# Fitting a nanobody to the chaperone SecB

The surface this nanobody covers on SecB, a protein-export chaperone from Peptostreptococcus, is made of beta strands, an adjoining loop and neighbouring helices. It mixes aromatic side chains with charged and polar ones.

Target sequence: MESNSILEFRDYKVKGVIFKINENYEGNSVDLDFRMRSRYRFLNDNMNEFLTELNVEIFSNAEEKNYPFTMNLVVEGFFKVNSNNENIINDMVTKNSISILFPYVRSLVSTYTSNSNVNTLILPPINVLKLVEEN

Starting nanobody: QVQLVESGGGLVQPRGSLRLSCAASGFVSSIKLMSWYRQAPGKEREMVSTIFIKSGSANYSDSVKGRFTISRDNAKNTVYLHMNSLKPEDTAVYYCNAIGVDPYPWGQGTQVTVSS

A model of the two together, with the target as the first chain:
């Protein structure tokens, strides 16, 4: 049975993960410091296949800011759009693909933190996070 | 190398006009759409306008419809944002973005300040 969804999530990969515990961390709780940048590219000229890359930084500069760890991760999703409407294509690329990929970011963060003898971090829903764009 | 360079920002009086430019360099034939975004201090970045390079089809946020016009010069690999009837709430750093077969990093942005 073929789904008629406008956006198909075809695959993803983890392009990199850096996780470093702050061995000098003092305390039991901190406010989440989270930054995410997105990058997109089409795989062909008819714009029906594309990649979305999320580059995530959590607790940057942990030693200076007394965070329990620093984490960087890069995930990339492969998507197909079943529409020729250019405005729909743009929305699928710049909005919907991020919403689909973000749970994978959450899963990676929870997995690394739970396996690293720090308090497990489960990221809140993306619409609650304040996204920071950096050049 | 591949990059986007914004220019044309400045200080302008209310109801004034400005034209912003975004020049793409490198191998640019792969670009499919270009967009203008803006970010005011303490606010989230928001889409202003998008243009599809081949078709010329354009889209605008509700806050700028009827006042701003996006256009392209494919020979120069440049997209323009013609801003008319400017208001103090249009004050922001304006960023250009491109999506195509090759990735383009964000540019540095250009400051637009509309005096009160």
């Amino acid at each position: 049975m073929e789904s008629n969804s406008i956006l198909e999530f075809r695959d993803y990969k983890v392009k990199g993960v850096i996780f470093k515990i702050n061995e000098n961390y003092e305390g039991n709780s901190v406010d989440l410091d989270f930054r995410m940048r997105s990058r997109y590219r089409f795989l062909n000229d008819n714009m029906n296949e594309f990649l979305t890359e999320l580059n995530v930084e959590i607790f940057s500069n942990a030693e200076e800011k007394n965070y329990p760890f620093t984490m960087n991760l890069v995930v990339e999703g492969f998507f197909k759009v079943n529409s020729n409407n250019e405005n729909i294509i743009n929305d699928m690329v710049t909005k919907n693909s991020i919403s689909i990929l973000f749970p994978y970011v959450r899963s990676l963060v929870s997995t690394y933190t739970s396996n690293s003898n720090v308090n497990t971090l489960i990221l809140p829903p993306i619409n609650v996070l304040k996204l920071v764009e950096e050049n | 190398q591949v990059q986007l360079v914004e220019s044309g920002g400045g200080l302008v009086q209310p109801r004034g006009s400005l034209r912003l430019s975004c020049a793409a360099s490198g191998f640019v034939s792969s670009i499919k759409l270009m967009s203008w975004y803006r970010q005011a201090p303490g606010k989230e970045r928001e889409m202003v306008s998008t243009i599809f390079i081949k078709s010329g089809s354009a889209n605008y946020s509700d806050s700028v419809k009827g006042r701003f016009t996006i256009s392209r010069d494919n020979a120069k690999n440049t997209v323009y944002l013609h801003m008319n009837s400017l208001k103090p709430e249009d004050t922001a750093v304006y960023y250009c973005n491109a999506i195509g077969v090759d990735p383009y990093p964000w540019g540095q942005g250009t400051q637009v300040t509309v005096s009160s």

All structures and binding outcomes here are computed predictions, not measurements. Residues are numbered sequentially along each chain, not by an antibody scheme. Every substitution is in the binder, and each mutant is built on the current lead, the best design so far, initially the starting nanobody.

## Leu33Gly

Binder Leu33, in the first binding loop (CDR1), rests against target Phe42. Can the Leu33Gly mutant be expected to out-bind the current lead?

Result: No, it falls short. No reliable bound arrangement emerges, probably because glycine removes the hydrophobic side chain that covered the aromatic ring.

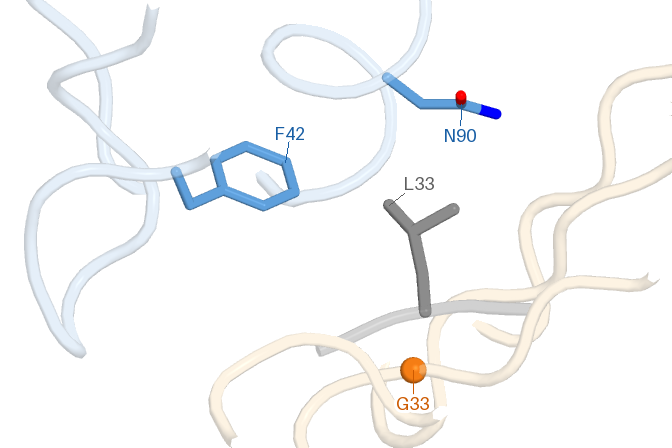
Leu33Gly near target Phe42 and Asn90, with the old side chain gray, the new one orange and target residues blue. The close-ups each come from a single predicted structure, whose polar contacts are dashed; the text goes by what most predictions agree on, which may be fewer bonds.

## Val101Trp

Binder Val101, in CDR3, only grazes target Arg41, Phe42, Asn44 and Asp45. Compare Val101Trp with the current lead: which is predicted to bind more tightly?

Result: The current lead, by far. The mutant cannot be placed with confidence, suggesting that tryptophan's double ring is too large here.

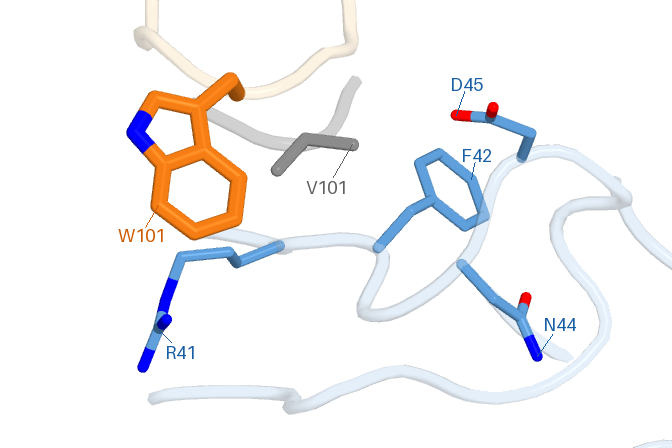
Val101Trp beside target Arg41, Phe42, Asn44 and Asp45.

## Phe52Arg/Gly100Gln

Binder Phe52, in CDR2, lies against target Met47, Glu86 and Asn90, while Gly100, in CDR3, shares a backbone-to-backbone hydrogen bond with target Phe42. Is this mutant predicted to bind more tightly than the current lead?

Result: No, less tightly, and its position on SecB is uncertain. Lost aromatic packing or crowding at the backbone bond could be responsible; the pair cannot distinguish them.

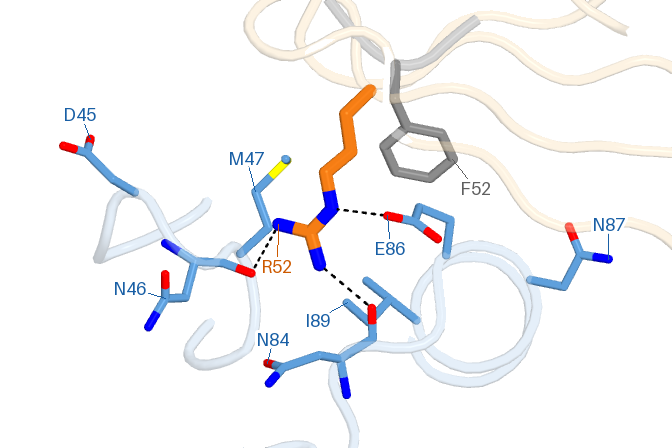
Phe52Arg amid target residues including Met47, Glu86 and Asn87.

## Ile99Val

Binder Ile99, in CDR3, nestles against target Tyr40 and Phe42. Is predicted binding worse or better with Ile99Val?

Result: Worse, with no dependable model of the complex. Valine keeps the branched shape but has one carbon fewer, so it probably fills the space beside these rings less well.

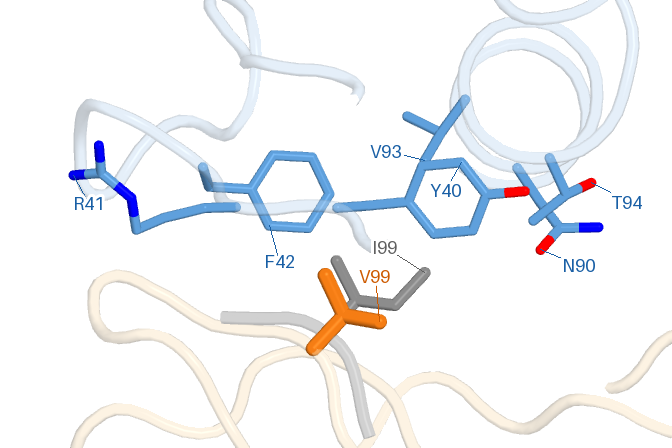
Ile99Val with nearby target residues, including Tyr40, Phe42 and Val93.

## Gly100Asp

Binder Gly100 meets target Phe42 through the backbone. Can Gly100Asp be expected to out-bind the current lead?

Result: No, it falls far short, and no convincing complex forms. Aspartate has the same backbone bonding groups, so its side chain may be keeping the two chains apart.

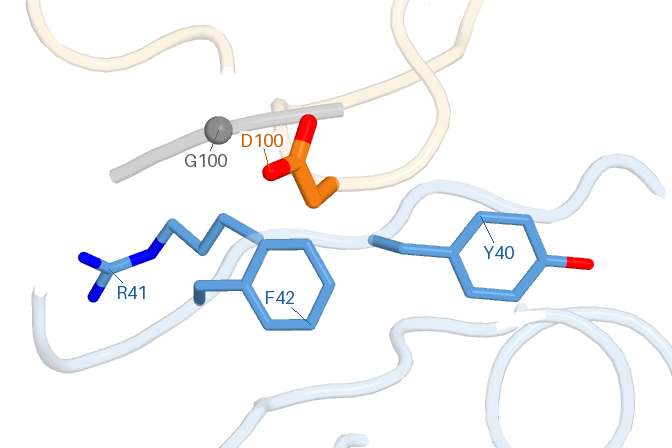
Gly100Asp laid onto the current lead's pose, beside target Tyr40, Arg41 and Phe42.

## Gly100Phe

Here the glycine bonded to target Phe42 becomes an uncharged aromatic residue. Which has the tighter predicted binding, Gly100Phe or the current lead?

Result: The current lead, by a wide margin. The mutant finds no clear seat on SecB. Since an acid and a ring both fare badly, space or backbone shape seems a likelier constraint than charge.

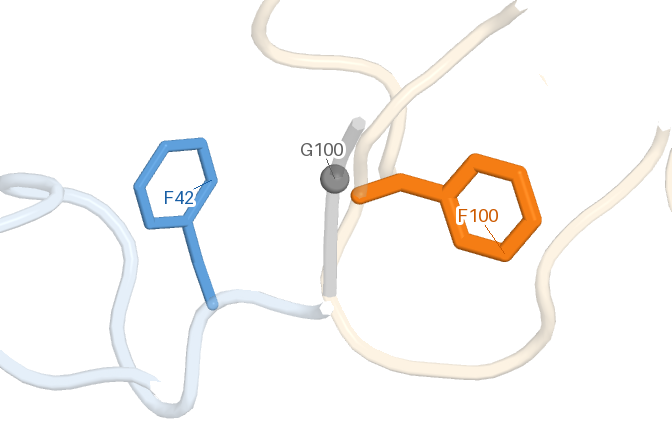
Gly100Phe next to target Phe42.

## Pro103Tyr

Binder Pro103, in CDR3, leans on target Arg41. Is Pro103Tyr predicted to bind more tightly than the current lead?

Result: Yes, far more tightly, and it becomes the current lead. The tyrosine spreads over target Arg39, Tyr40, Arg41 and Glu53 and hydrogen-bonds to target Glu76. New hydrogen bonds also join binder Arg45 to target Asn135, and the backbone of binder Val101 to target Arg41. A broad ring with a polar tip probably suits these strands, covering long side chains while reaching an acid. Removing proline may also free the loop.

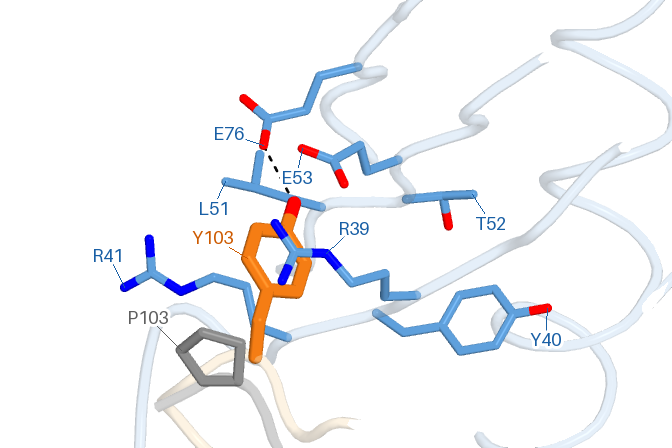
Pro103Tyr among target residues including Arg39, Tyr40, Arg41, Glu53 and Glu76.

## Ser55Tyr/Ser57Gly

In the binder's CDR2, Ser55 hydrogen-bonds to target Glu86, which Ser57 just brushes. Is predicted binding worse or better with Ser55Tyr/Ser57Gly?

Result: Much worse, with no trustworthy placement. Tyrosine may be too long to reproduce serine's bond, and glycine may loosen the loop, but neither is tested alone.

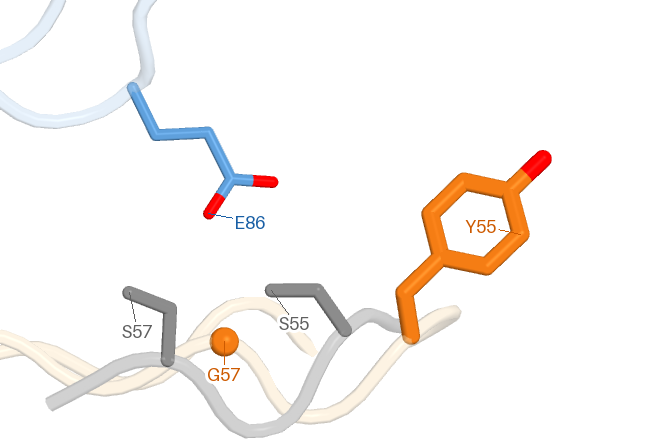
Ser55Tyr/Ser57Gly around target Glu86.

## Val101Leu

Binder Val101 now hydrogen-bonds through its backbone to target Arg41. Can Val101Leu be expected to out-bind the current lead?

Result: Yes, it can, and the substitution is carried forward. Leucine settles against target Phe42 and Asn44. Its extra reach probably closes a gap left by valine, without the bulk of tryptophan.

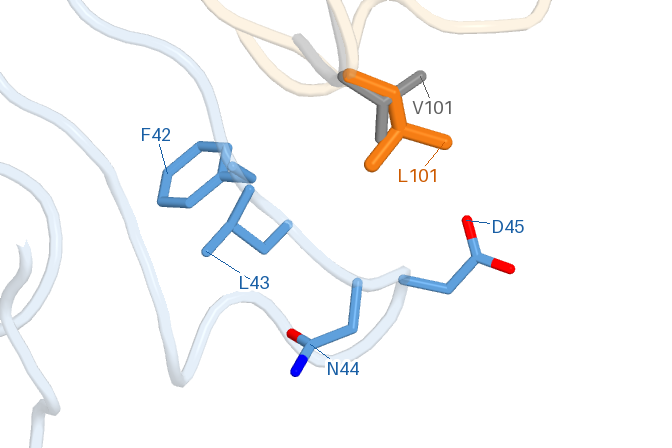
Val101Leu alongside target Phe42, Leu43, Asn44 and Asp45.

## Phe52Leu/Leu101Arg

Binder Phe52 contacts target Met47 and Glu86, and binder Leu101 contacts target Phe42 and Asn44. Compare this mutant with the current lead: which is predicted to bind more tightly?

Result: The current lead, by a long way. Both new side chains keep those partners, and the arginine adds packing and a hydrogen bond to the backbone at target Leu43, plus a salt bridge with target Asp45. Binder Tyr37 gains hydrogen bonds to target Asn90 and Thr94. However, binder Ser55 loses its bond to target Glu86, and binder Arg45 leaves target Asn135. These changes do not readily explain so large a drop: added contacts need not make a better design.

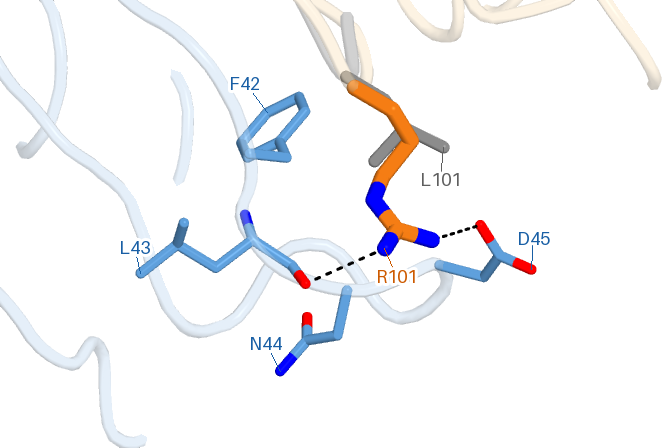
Leu101Arg beside target Phe42, Leu43, Asn44 and Asp45.

## Gly100Ala

Alanine adds a methyl group to binder Gly100, the backbone partner of target Phe42. Is Gly100Ala predicted to bind more tightly than the current lead?

Result: No, far less tightly, and the bound arrangement is unresolved. Apparently even a methyl is too much, or the loop needs backbone angles that only glycine adopts easily.

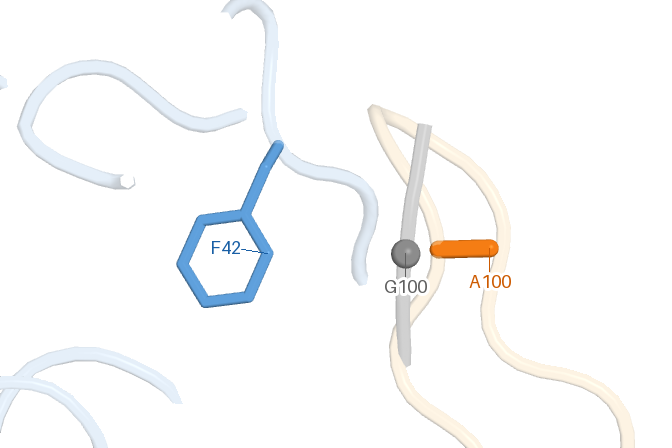
Gly100Ala superimposed on the current lead's pose, near target Phe42.

## Leu101Pro/Tyr103Ser

Binder Leu101 touches target Phe42 and Asn44; binder Tyr103 covers target Arg39, Tyr40, Arg41 and Glu53 and bonds to Glu76. Is predicted binding worse or better with Leu101Pro/Tyr103Ser?

Result: Far worse, without a reliable complex to inspect. Serine probably cannot span the surface that tyrosine covered, and proline may distort CDR3. Their separate costs are unknown.

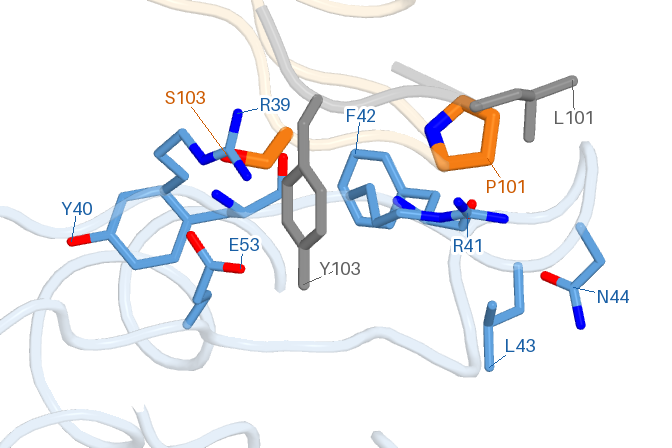
Leu101Pro/Tyr103Ser laid onto the current lead's pose, with target Arg39 through Asn44 and Glu53.

## Leu101Phe

Binder Leu101 sits against target Phe42 and Asn44. Can Leu101Phe be expected to out-bind the current lead?

Result: No, it roughly ties, so leucine stays. Phenylalanine keeps both partners, reaches target Asp45 and makes a backbone hydrogen bond to target Arg41, while binder Arg45 loses contact with target Asn135. A single ring seems to fit without offering a net advantage.

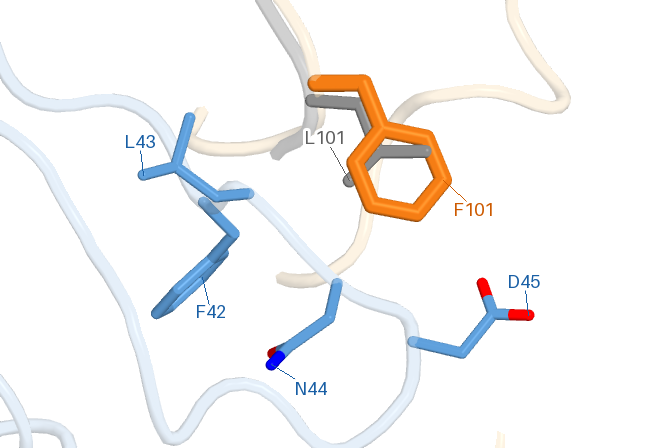
Leu101Phe near target Phe42, Leu43, Asn44 and Asp45.

## Leu33Ile/Asn97Leu

Binder Leu33 touches target Phe42, while Asn97, in CDR3, has no consistent target partner. Which has the tighter predicted binding, this mutant or the current lead?

Result: The mutant, and both substitutions are kept. Binder Ile33 meets target Phe42 and Asn90, and binder Leu97 meets target Tyr40. Binder Phe52 trades target Met47 for Asn87 and Asn90, and binder Ser57 gains a hydrogen bond to target Glu86. Fuller hydrophobic cover of the target's rings plausibly helps, though neither substitution can take the credit alone.

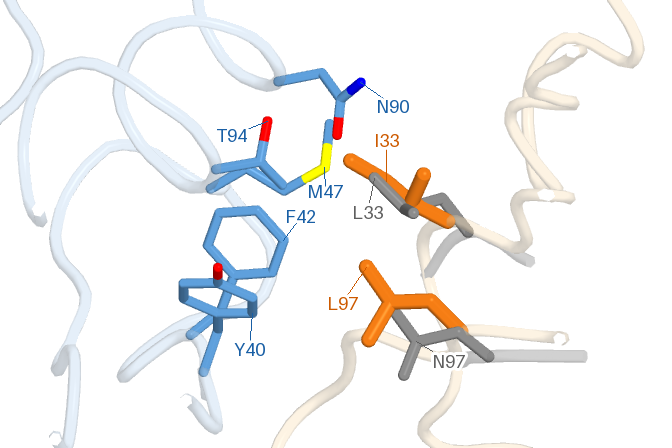
Leu33Ile/Asn97Leu with target Tyr40, Phe42, Met47, Asn90 and Thr94.

## Phe52His

Binder Phe52 now lies along target helix residues Glu86, Asn87 and Asn90. Is Phe52His predicted to bind more tightly than the current lead?

Result: No, less tightly. Histidine retains only target Glu86, and the hydrogen bonds from binder Ser57 to target Glu86 and binder Asn59 to target Asn87 disappear. Although this patch is polar, the larger nonpolar ring may seat CDR2 better.

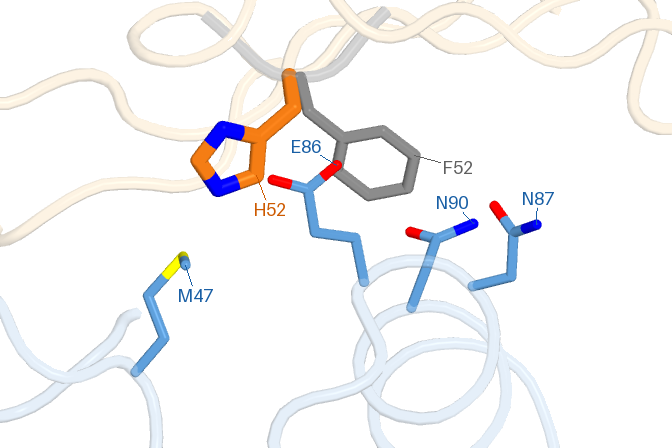
Phe52His facing target Met47, Glu86, Asn87 and Asn90.

## Ser35Arg/Leu101Phe

Binder Ser35, in CDR1, scarcely reaches target Asn90. Binder Leu101 touches target Phe42 and Asn44, with a backbone hydrogen bond to Arg41. Is predicted binding worse or better with Ser35Arg/Leu101Phe?

Result: Much worse. The arginine contacts and hydrogen-bonds to target Thr94, and the phenylalanine touches target Phe42, Asn44 and Asp45 but lacks the backbone bond. Binder Lys32, Ile33 and Phe52 lose packing against target Asp45, Asn90 and Asn87 respectively, with Phe52 regaining target Met47. Leu101Phe alone tied on an earlier lead, so the long arginine is the likelier cause, perhaps by displacing its neighbours.

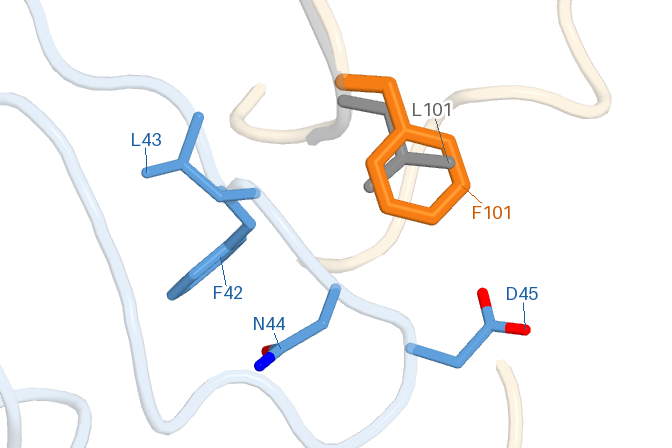
Leu101Phe in the double mutant, beside target Phe42, Leu43, Asn44 and Asp45.

## Gly100Leu

Binder Gly100 still pairs with the backbone of target Phe42. Can Gly100Leu be expected to out-bind the current lead?

Result: No, it falls far short, with no well-defined placement. Like aspartate, phenylalanine and alanine, leucine probably disturbs the close approach of the backbones.

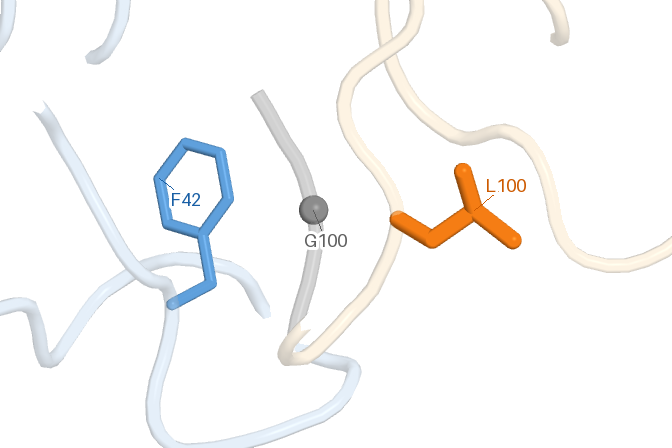
Gly100Leu next to target Phe42.

## What this surface asks of a binder

The best design carries Leu33Ile/Asn97Leu/Val101Leu/Pro103Tyr. Its interface is confidently modelled, and its predicted binding is far better than that of the starting nanobody.

Final sequence: QVQLVESGGGLVQPRGSLRLSCAASGFVSSIKIMSWYRQAPGKEREMVSTIFIKSGSANYSDSVKGRFTISRDNAKNTVYLHMNSLKPEDTAVYYCLAIGLDYYPWGQGTQVTVSS

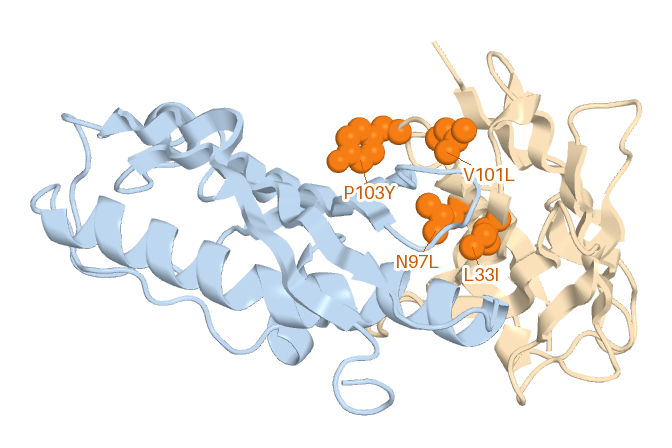
The whole final complex, with the target pale blue, the binder pale orange and side chains that differ from the start as orange spheres.

The predictions favor hydrophobic cover for target Tyr40 and Phe42, supplied by binder Ile33, Leu97, Ile99 and Leu101, with phenylalanine a comparable choice at 101. They favor glycine at binder position 100, where the backbones meet, and tyrosine at 103, which lies across the strands and reaches target Glu76.

Around this core, the favored design holds binder Phe52 against the target helix, with short polar side chains nearby: binder Ser55 and Ser57 bond to target Glu86, and binder Asn59 to target Asn87. Binder Lys32 forms a salt bridge with target Asp45, though no mutant tests its value.

In the binder, the predictions discourage any side chain at 100, shortening at 33 or 99, tryptophan at 101 and histidine at 52. Arginine at 35, 52 or 101 also fares poorly, although each appears only in a double mutant. Overall, they favor side chains sized to the available space that leave neighbouring hydrogen bonds intact.